The target is a DUF503 domain-containing protein, or possibly one domain of it.

Target sequence: MTLATLRLELRVGNCESLREKRRRMQAIMSKLRQHFNVSITEDGRIDDPAHALLIVAVVGRTRRDTRETLDRVADAVAAYPRAELLSQVITEV

The site spans a sheet, neighbouring loops and a helical patch. The starting 65-residue minibinder lays two helices over the sheet and reaches the patch with a long N-terminal loop.

Starting binder: MSEFEFEFEDDDKERQKFTDEEKEELIEKIRIYVAEMASAEEGEKISEKSIPKIYKQLMDQIYGN

The two are predicted to dock like this:
Amino acid sequence: MTLATLRLELRVGNCESLREKRRRMQAIMSKLRQHFNVSITEDGRIDDPAHALLIVAVVGRTRRDTRETLDRVADAVAAYPRAELLSQVITEV
Amino acid sequence: MSEFEFEFEDDDKERQKFTDEEKEELIEKIRIYVAEMASAEEGEKISEKSIPKIYKQLMDQIYGN
């Protein structure tokens, strides 16, 4: 049994206000939760209109399964045109 | 709907089913993780506000809620 986490740093471009950035971040997280069975939380840079930090966590039977899930989450975020993925770090517990 | 903000290959939303023993093992790993992130150094620490949210969502994964 395994717990794995993914830390994502994003640049959220073309937001003119913190309210708009927060709305975009809620949309991103909602779409990810709809498609993946993962925990996702925004942690840090809440008051930064241009950047966000996401923590994604998943449980599973094997490190391979959890890593595959987190890799797919990272790929989905990297493909999203309204944000730029600056860094991604996977940690296995 | 002509535009989709995310493009997904397949639906990975299938919920996992764990035995009671598997759930107990996962719960212990989650407790250890949360404790470590609460005491981690500033660059690796998870905020006290986020920890309950992460914990609840991980429990939802285990119990299929």
């Amino acid at each position: 049994m395994t717990l794995a986490t993914l830390r994502l740093e994003l640049r959220v471009g073309n937001c003119e206000s913190l309210r708009e950035k927060r709305r975009r971040m809620q949309a991103i997280m909602s779409k990810l939760r709809q498609h993946f069975n993962v925990s996702i939380t925004e942690d840090g840079r809440i008051d930064d209109p241009a950047h966000a930090l996401l923590i994604v966590a998943v449980v599973g039977r094997t490190r391979r399964d959890t890593r595959e899930t987190l890799d797919r989450v990272a790929d989905a975020v990297a493909a999203y045109p309204r944000a730029e993925l600056l860094s991604q770090v996977i940690t296995e517990v | 709907m002509s535009e989709f903000e995310f493009e997904f290959e397949d639906d990975d939303k299938e919920r996992q089913k764990f035995t009671d023993e598997e759930k107990e093992e996962l719960i212990e790993k989650i407790r250890i993780y949360v404790a470590e992130m609460a005491s981690a150094e500033e660059g690796e620490k998870i905020s006290e506000k986020s920890i309950p949210k992460i914990y609840k969502q991980l429990m939802d994964q285990i119990y299929g809620n």

All structures and outcomes here are computed predictions, not assay results. Each mutant is compared with the parent sequence, the best binder so far. Replaced residues are the binder's, and those they touch are the target's.

What is the predicted effect on affinity of p.Phe8Arg/p.Gln57Gly, where Phe8 rests against His35, Phe36 and Ala76, and Gln57 hydrogen-bonds to Ser39 and the Ile40 backbone?

Nothing discernible, so the parent stays. Arg8 only grazes His35, and Gly57 Ser39. New contacts from binder Phe6, Ile54 and Leu58 may compensate.

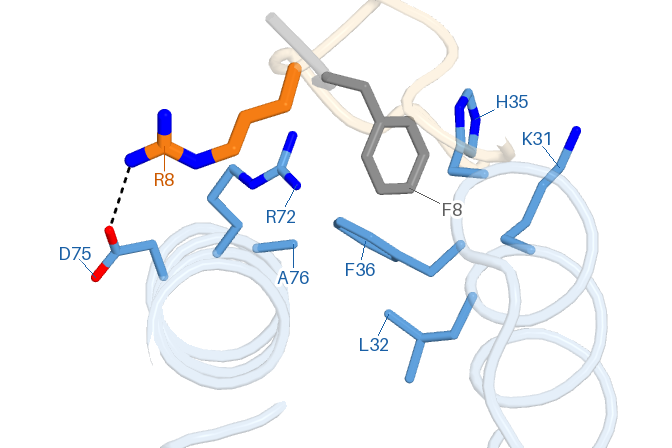
p.Phe8Arg near target His35, Phe36 and Ala76, with the old side chain gray, the new orange and target residues blue. Each close-up shows one of several predicted models, with close polar atoms joined by dashes; the discussion ignores those that don't recur across predictions.

Does p.Ile51Leu, at a second-helix position without steady target contact, reduce predicted affinity?

No, it raises it, and the mutant becomes the parent sequence. Leu51 makes no steady contact either, so contacts don't explain the gain. Leucine may simply suit the helix better.

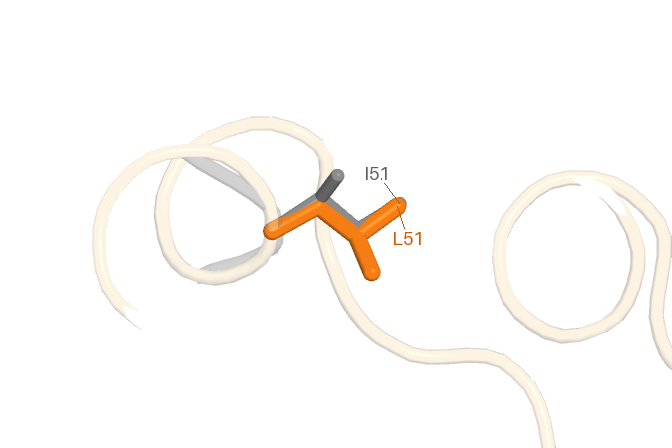
p.Ile51Leu, with no target residue close enough to draw.

Phe4 has no steady target contact, and Lys45 brushes Asp43. With p.Phe4Trp/p.Lys45Arg, would the modelled complex be more or less stable?

More stable, and both replacements are kept. Trp4 nestles against Ile28, Lys31, Leu32, Ala76 and Tyr80 and hydrogen-bonds to the Ala76 backbone. Binder Met1 also gains contacts, while Arg45 only skims Arg7 and Asp43. Tryptophan's broad ring and NH probably suit this largely hydrophobic patch, though its share isn't isolated.

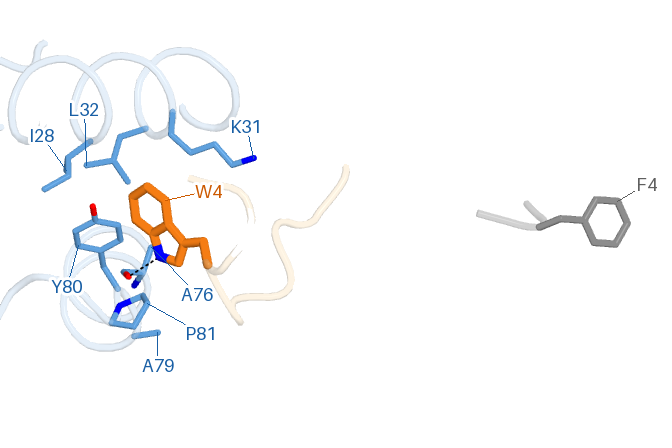
p.Phe4Trp near target Ile28, Leu32, Ala76 and Tyr80, with the old binder laid onto the new pose.

How does p.Trp4Leu/p.Tyr33Thr affect predicted affinity, given Trp4's place in that patch and Tyr33's against Leu3 and Thr5?

It falls sharply. Leu4 reaches only Ala27 and Tyr80, without the hydrogen bond, and Thr33 only Leu3. Binder Met1 loses its contacts too. Both smaller side chains cover less surface, so either could be responsible.

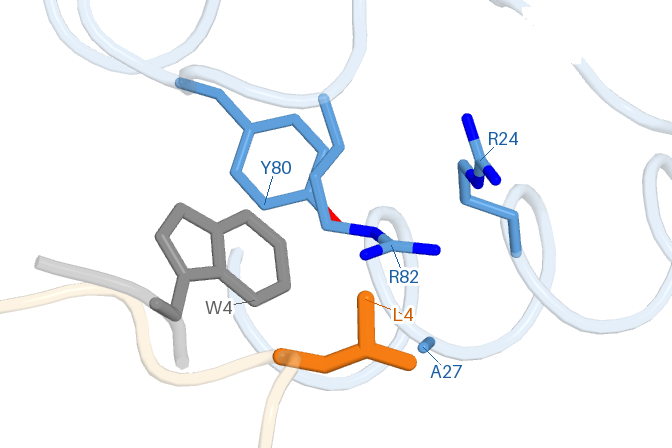
p.Trp4Leu near target Ala27 and Tyr80, with the old binder laid onto the new pose.

Does p.Glu3Asp, shortening a side chain that grazes Pro81, lower predicted affinity?

No, it leaves it about as is, and the parent stays. Asp3 keeps the charge and the glancing contact, so length seems unimportant here.

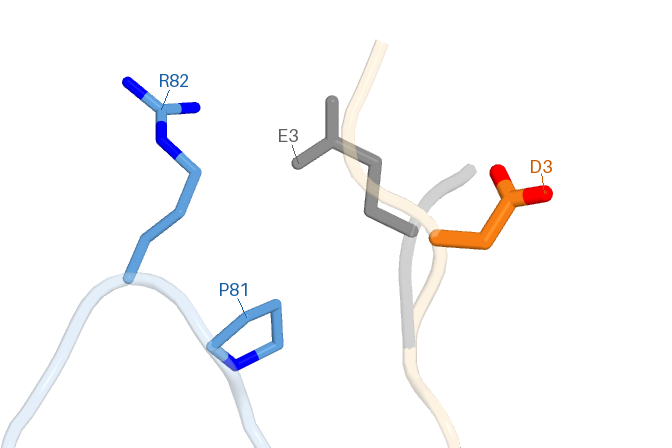
p.Glu3Asp beside target Pro81 and Arg82.

Phe18 lies against target Met1, Val59, Gly60 and Arg61. Binder Gln61 touches Asn37, Val38 and Val59 and hydrogen-bonds to the Ala57 and Val59 backbone. Would p.Phe18Ala/p.Gln61Thr make the modelled complex more or less stable?

Much less stable. Ala18 hardly reaches target Met1, and Thr61 keeps only its packing against Val59. Losing the ring, glutamine's long hydrogen-bonding reach, or both could explain this.

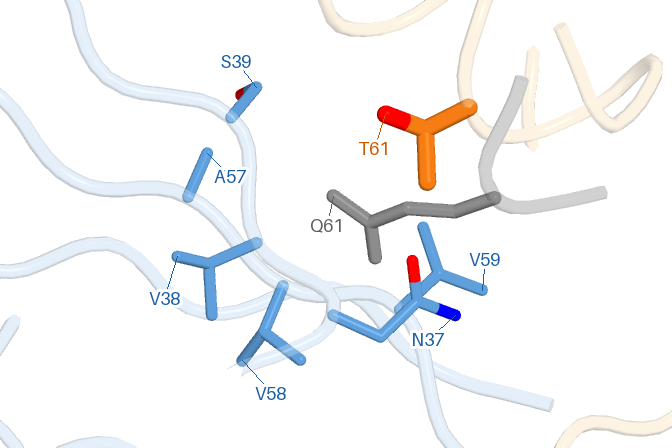
p.Gln61Thr near target Asn37, Val38, Ala57 and Val59.

What does p.Glu7Arg do to predicted affinity, when Glu7 hydrogen-bonds to Arg72 through its backbone?

Nothing discernible, and it is not kept. Arg7 in the binder makes the same bond, which probably explains why reversing the charge is tolerated.

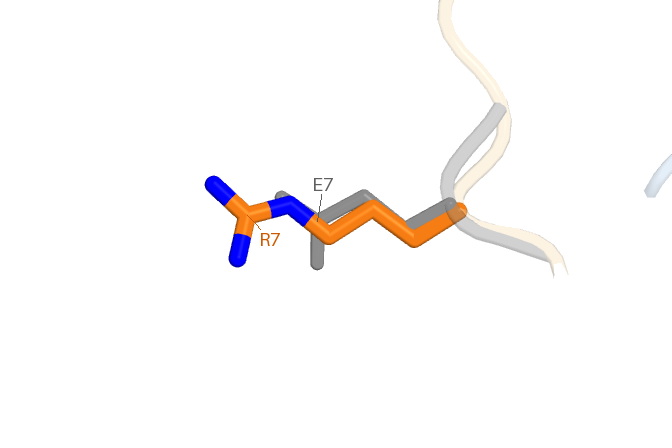
p.Glu7Arg, with no target residue close enough to draw.

Does p.Ile62Trp, enlarging a residue that just brushes Val59, reduce predicted affinity?

Yes, greatly. Trp62 settles against Asn37, but binder Phe6, Glu7 and Glu9 all lose contacts with Arg72. The bulky ring may shift the binder enough to loosen its N-terminal loop.

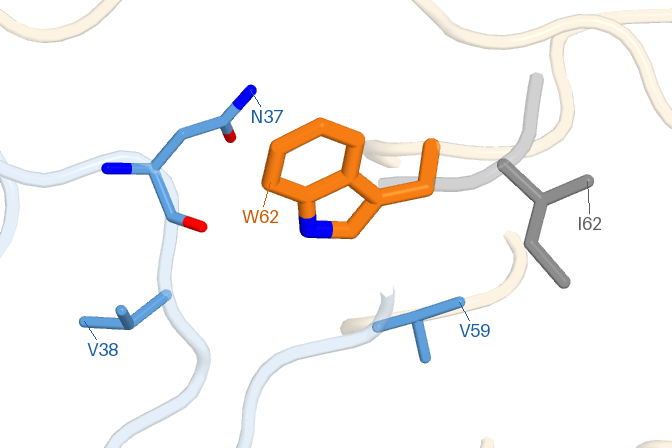
p.Ile62Trp near target Asn37, Val38 and Val59.

Lys13 hydrogen-bonds to the backbone of Arg33 and His35 and touches Gln34, His35 and Phe36. Would the modelled complex be more or less stable with p.Lys13Arg?

About equally stable, so lysine stays. Arg13 keeps both bonds and trades the Gln34 contact for a hydrogen bond to Asn37. Either long, positive side chain seems to fit.

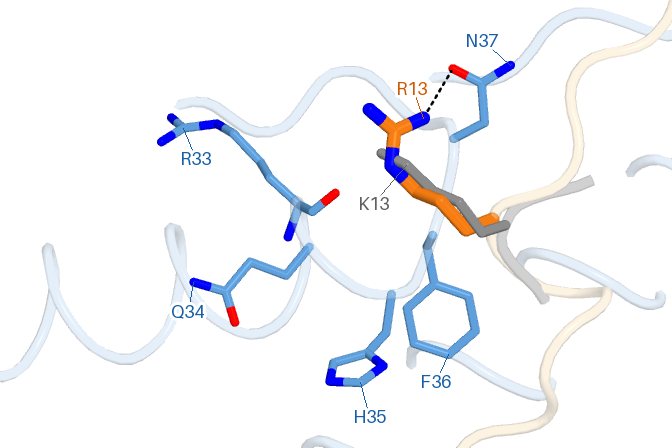
p.Lys13Arg beside target Arg33 through Asn37.

What is the predicted effect of p.Glu9Tyr/p.Ile54Ala, where Glu9 forms a salt bridge with Arg72 and Ile54 leans on Thr41?

Predicted affinity decreases. Tyr9 still touches Arg72 but has no charge to pair with it, and Ala54 only skims Ser39 and Thr41. The lost bridge and thinner packing are both plausible causes.

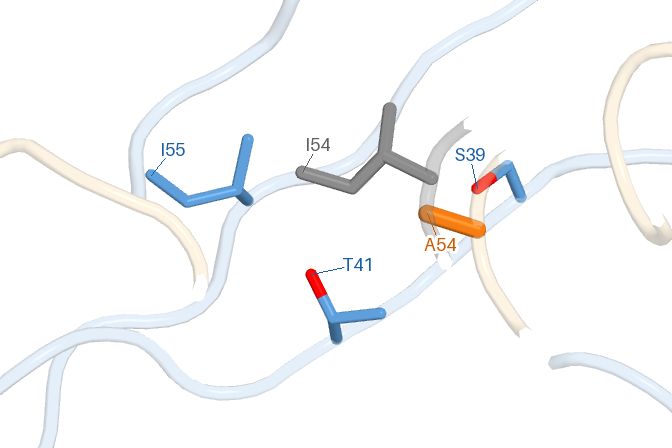
p.Ile54Ala near target Ser39, Thr41 and Ile55.

Does p.Met1Ser/p.Gln16Pro weaken predicted binding, given that binder Met1 sits against Ala27, Ile28 and Tyr80 while Gln16 grazes Gly60 and Arg61?

No, predicted binding improves, and this mutant becomes the parent sequence. Ser1 merely brushes Tyr80 and Arg82, and Pro16 Asn37, so contacts don't account for it. Proline might stiffen the loop helpfully, but neither replacement is tested alone.

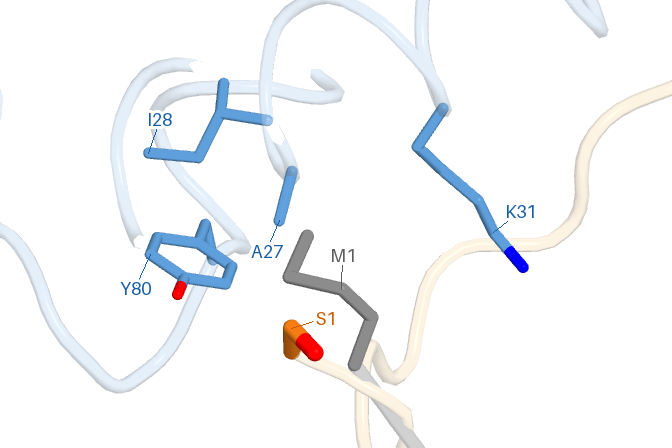
p.Met1Ser near target Ala27, Ile28, Lys31 and Tyr80.

Glu25 touches target Met1, and Lys53 hardly reaches Thr41. Would p.Glu25Gln/p.Lys53Met leave the modelled complex more or less stable?

About equally stable, and the parent stays. Gln25 and Met53 make the same contacts, suggesting neither charge is needed.

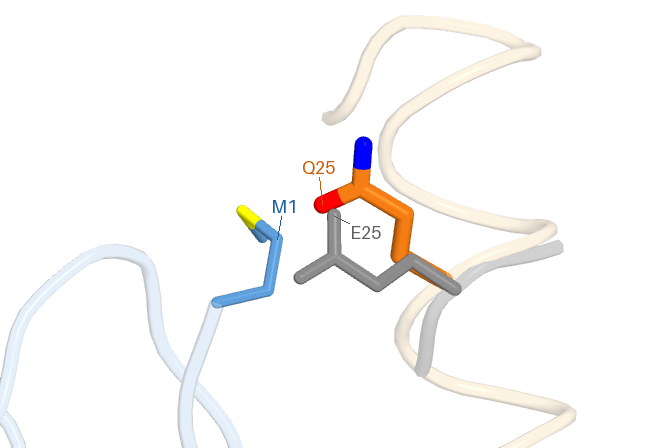
p.Glu25Gln beside target Met1.

How does p.Gln57Gly on its own, removing the side chain that bonds to Ser39 and Ile40, affect predicted affinity?

Not discernibly, so glutamine stays. Gly57 only grazes Ser39, while neighbouring binder residues rearrange their contacts. These hydrogen bonds seem dispensable, perhaps because water can satisfy the same groups.

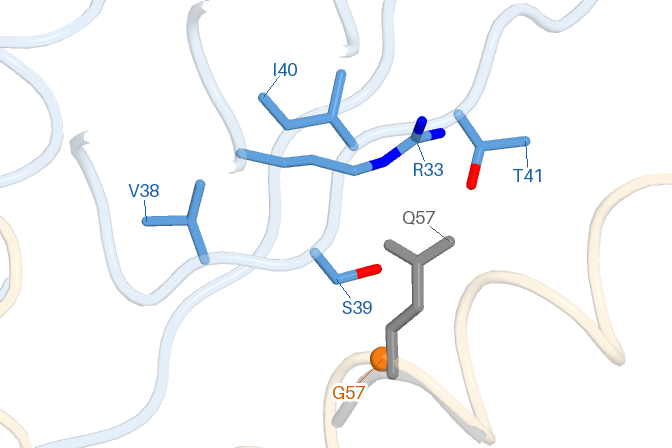
p.Gln57Gly near target Ser39, Ile40 and Thr41.

Does p.Ile46Gln/p.Gln61Thr reduce predicted affinity, where Ile46 rests on Ile55 and Gln61 bonds to the Ala57 and Val59 backbone?

Yes, by a large margin. Gln46 moves to Gly44, Thr61 makes only faint contacts, and binder Glu44 and Ser47 lose backbone bonds to Arg7 and Asp43. Both mutants carrying Thr61 fare badly, which casts suspicion on it, though putting a polar residue at hydrophobic position 46 may also hurt.

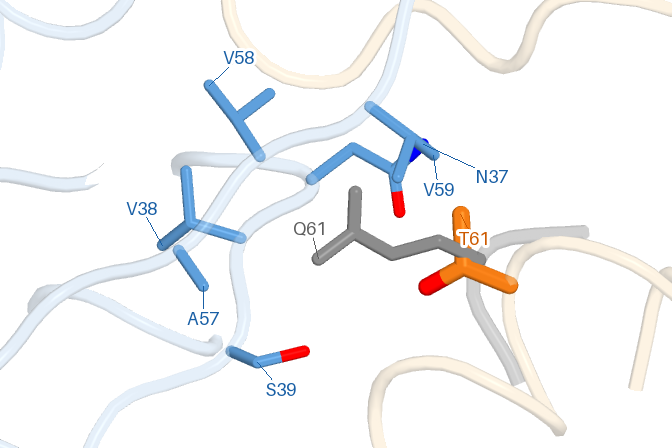
p.Gln61Thr near target Asn37, Ser39, Ala57 and Val59.

Phe18 covers target Met1, Val59 and Gly60, and Leu58 meets Leu3, Ser39 and Ala57. With p.Phe18Leu/p.Leu58Arg, would the modelled complex be more or less stable?

Far less stable. The mutant can't be placed reliably on the target, so its contacts are unknown. Burying arginine's charge against a mostly nonpolar surface is probably costly, and losing the ring may contribute.

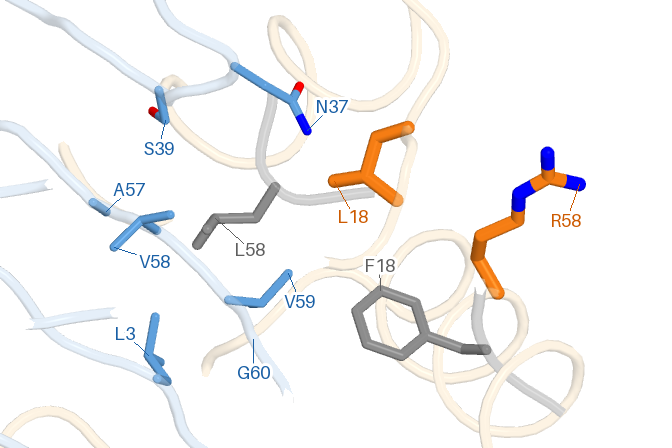
p.Phe18Leu/p.Leu58Arg near target Leu3, Ala57 and Val59, with the mutant laid onto the parent's pose.

What happens to predicted affinity with p.Glu5Gln, at a residue that only brushes Ala79?

Nothing discernible, and it is not kept. Gln5 is just as peripheral, so the charge probably matters little.

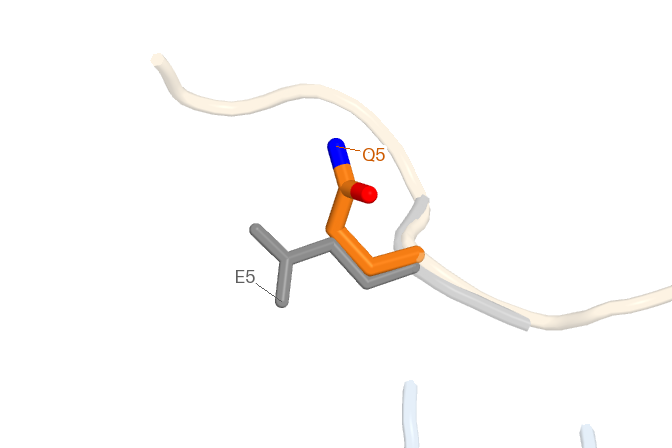
p.Glu5Gln, with no target residue close enough to draw.

Does p.Glu14Asn/p.Arg15Lys, changing two residues that graze Asn37, lower predicted affinity?

No, it stays about the same, as does the parent. Lys15 sits more snugly against Asn37 and Asn14 still just brushes it, suggesting a tolerant edge.

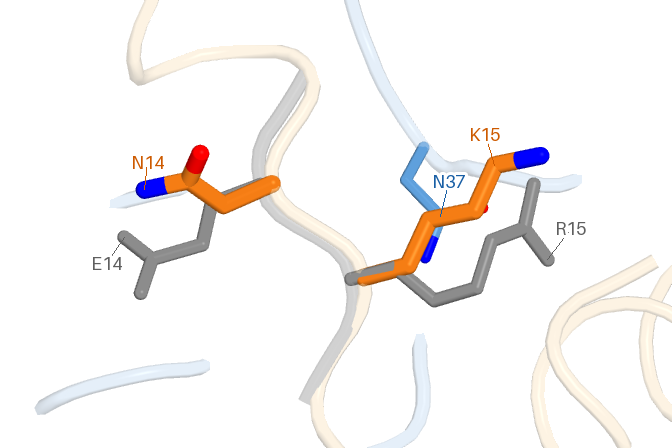
p.Glu14Asn/p.Arg15Lys beside target Asn37.

The best design overall carries p.Met1Ser/p.Phe4Trp/p.Gln16Pro/p.Lys45Arg/p.Ile51Leu. It is predicted to bind far better than the start, with a confidently modelled interface.

Final binder: SSEWEFEFEDDDKERPKFTDEEKEELIEKIRIYVAEMASAEEGERISEKSLPKIYKQLMDQIYGN

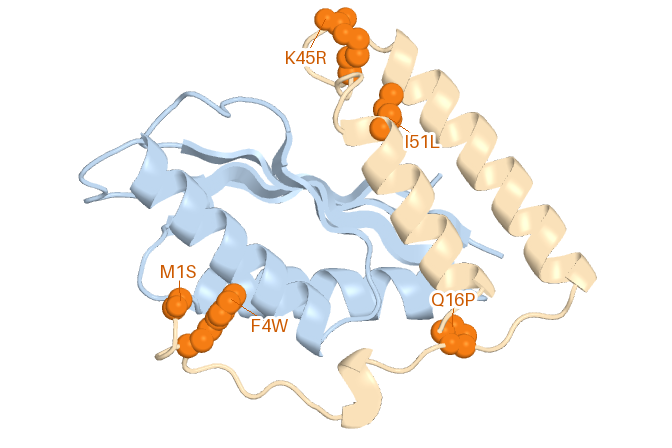
The final complex, with the target pale blue, the binder pale orange and side chains that differ from the start as orange spheres.

So what does this target want from a binder? The predictions favor a large aromatic hydrogen-bond donor at binder position 4, against target Ile28, Leu32, Ala76 and Tyr80, and an acid at 9 to pair with target Arg72. Across the sheet and its adjoining loops, they favor binder rings at 18 and 33, aliphatic side chains at 46, 54 and 58, and a glutamine at 61 that reaches the target's backbone. These preferences come from paired replacements, so individual contributions remain uncertain.

Away from close contacts, the predictions favor leucine at binder position 51 and the combination of Ser1 and Pro16, while positions 3, 5, 7, 13 and 57 tolerate the changes tried. They argue against tryptophan at 62 and, less certainly, against a charge at 58 or smaller side chains at 4, 18, 33, 54 and 61.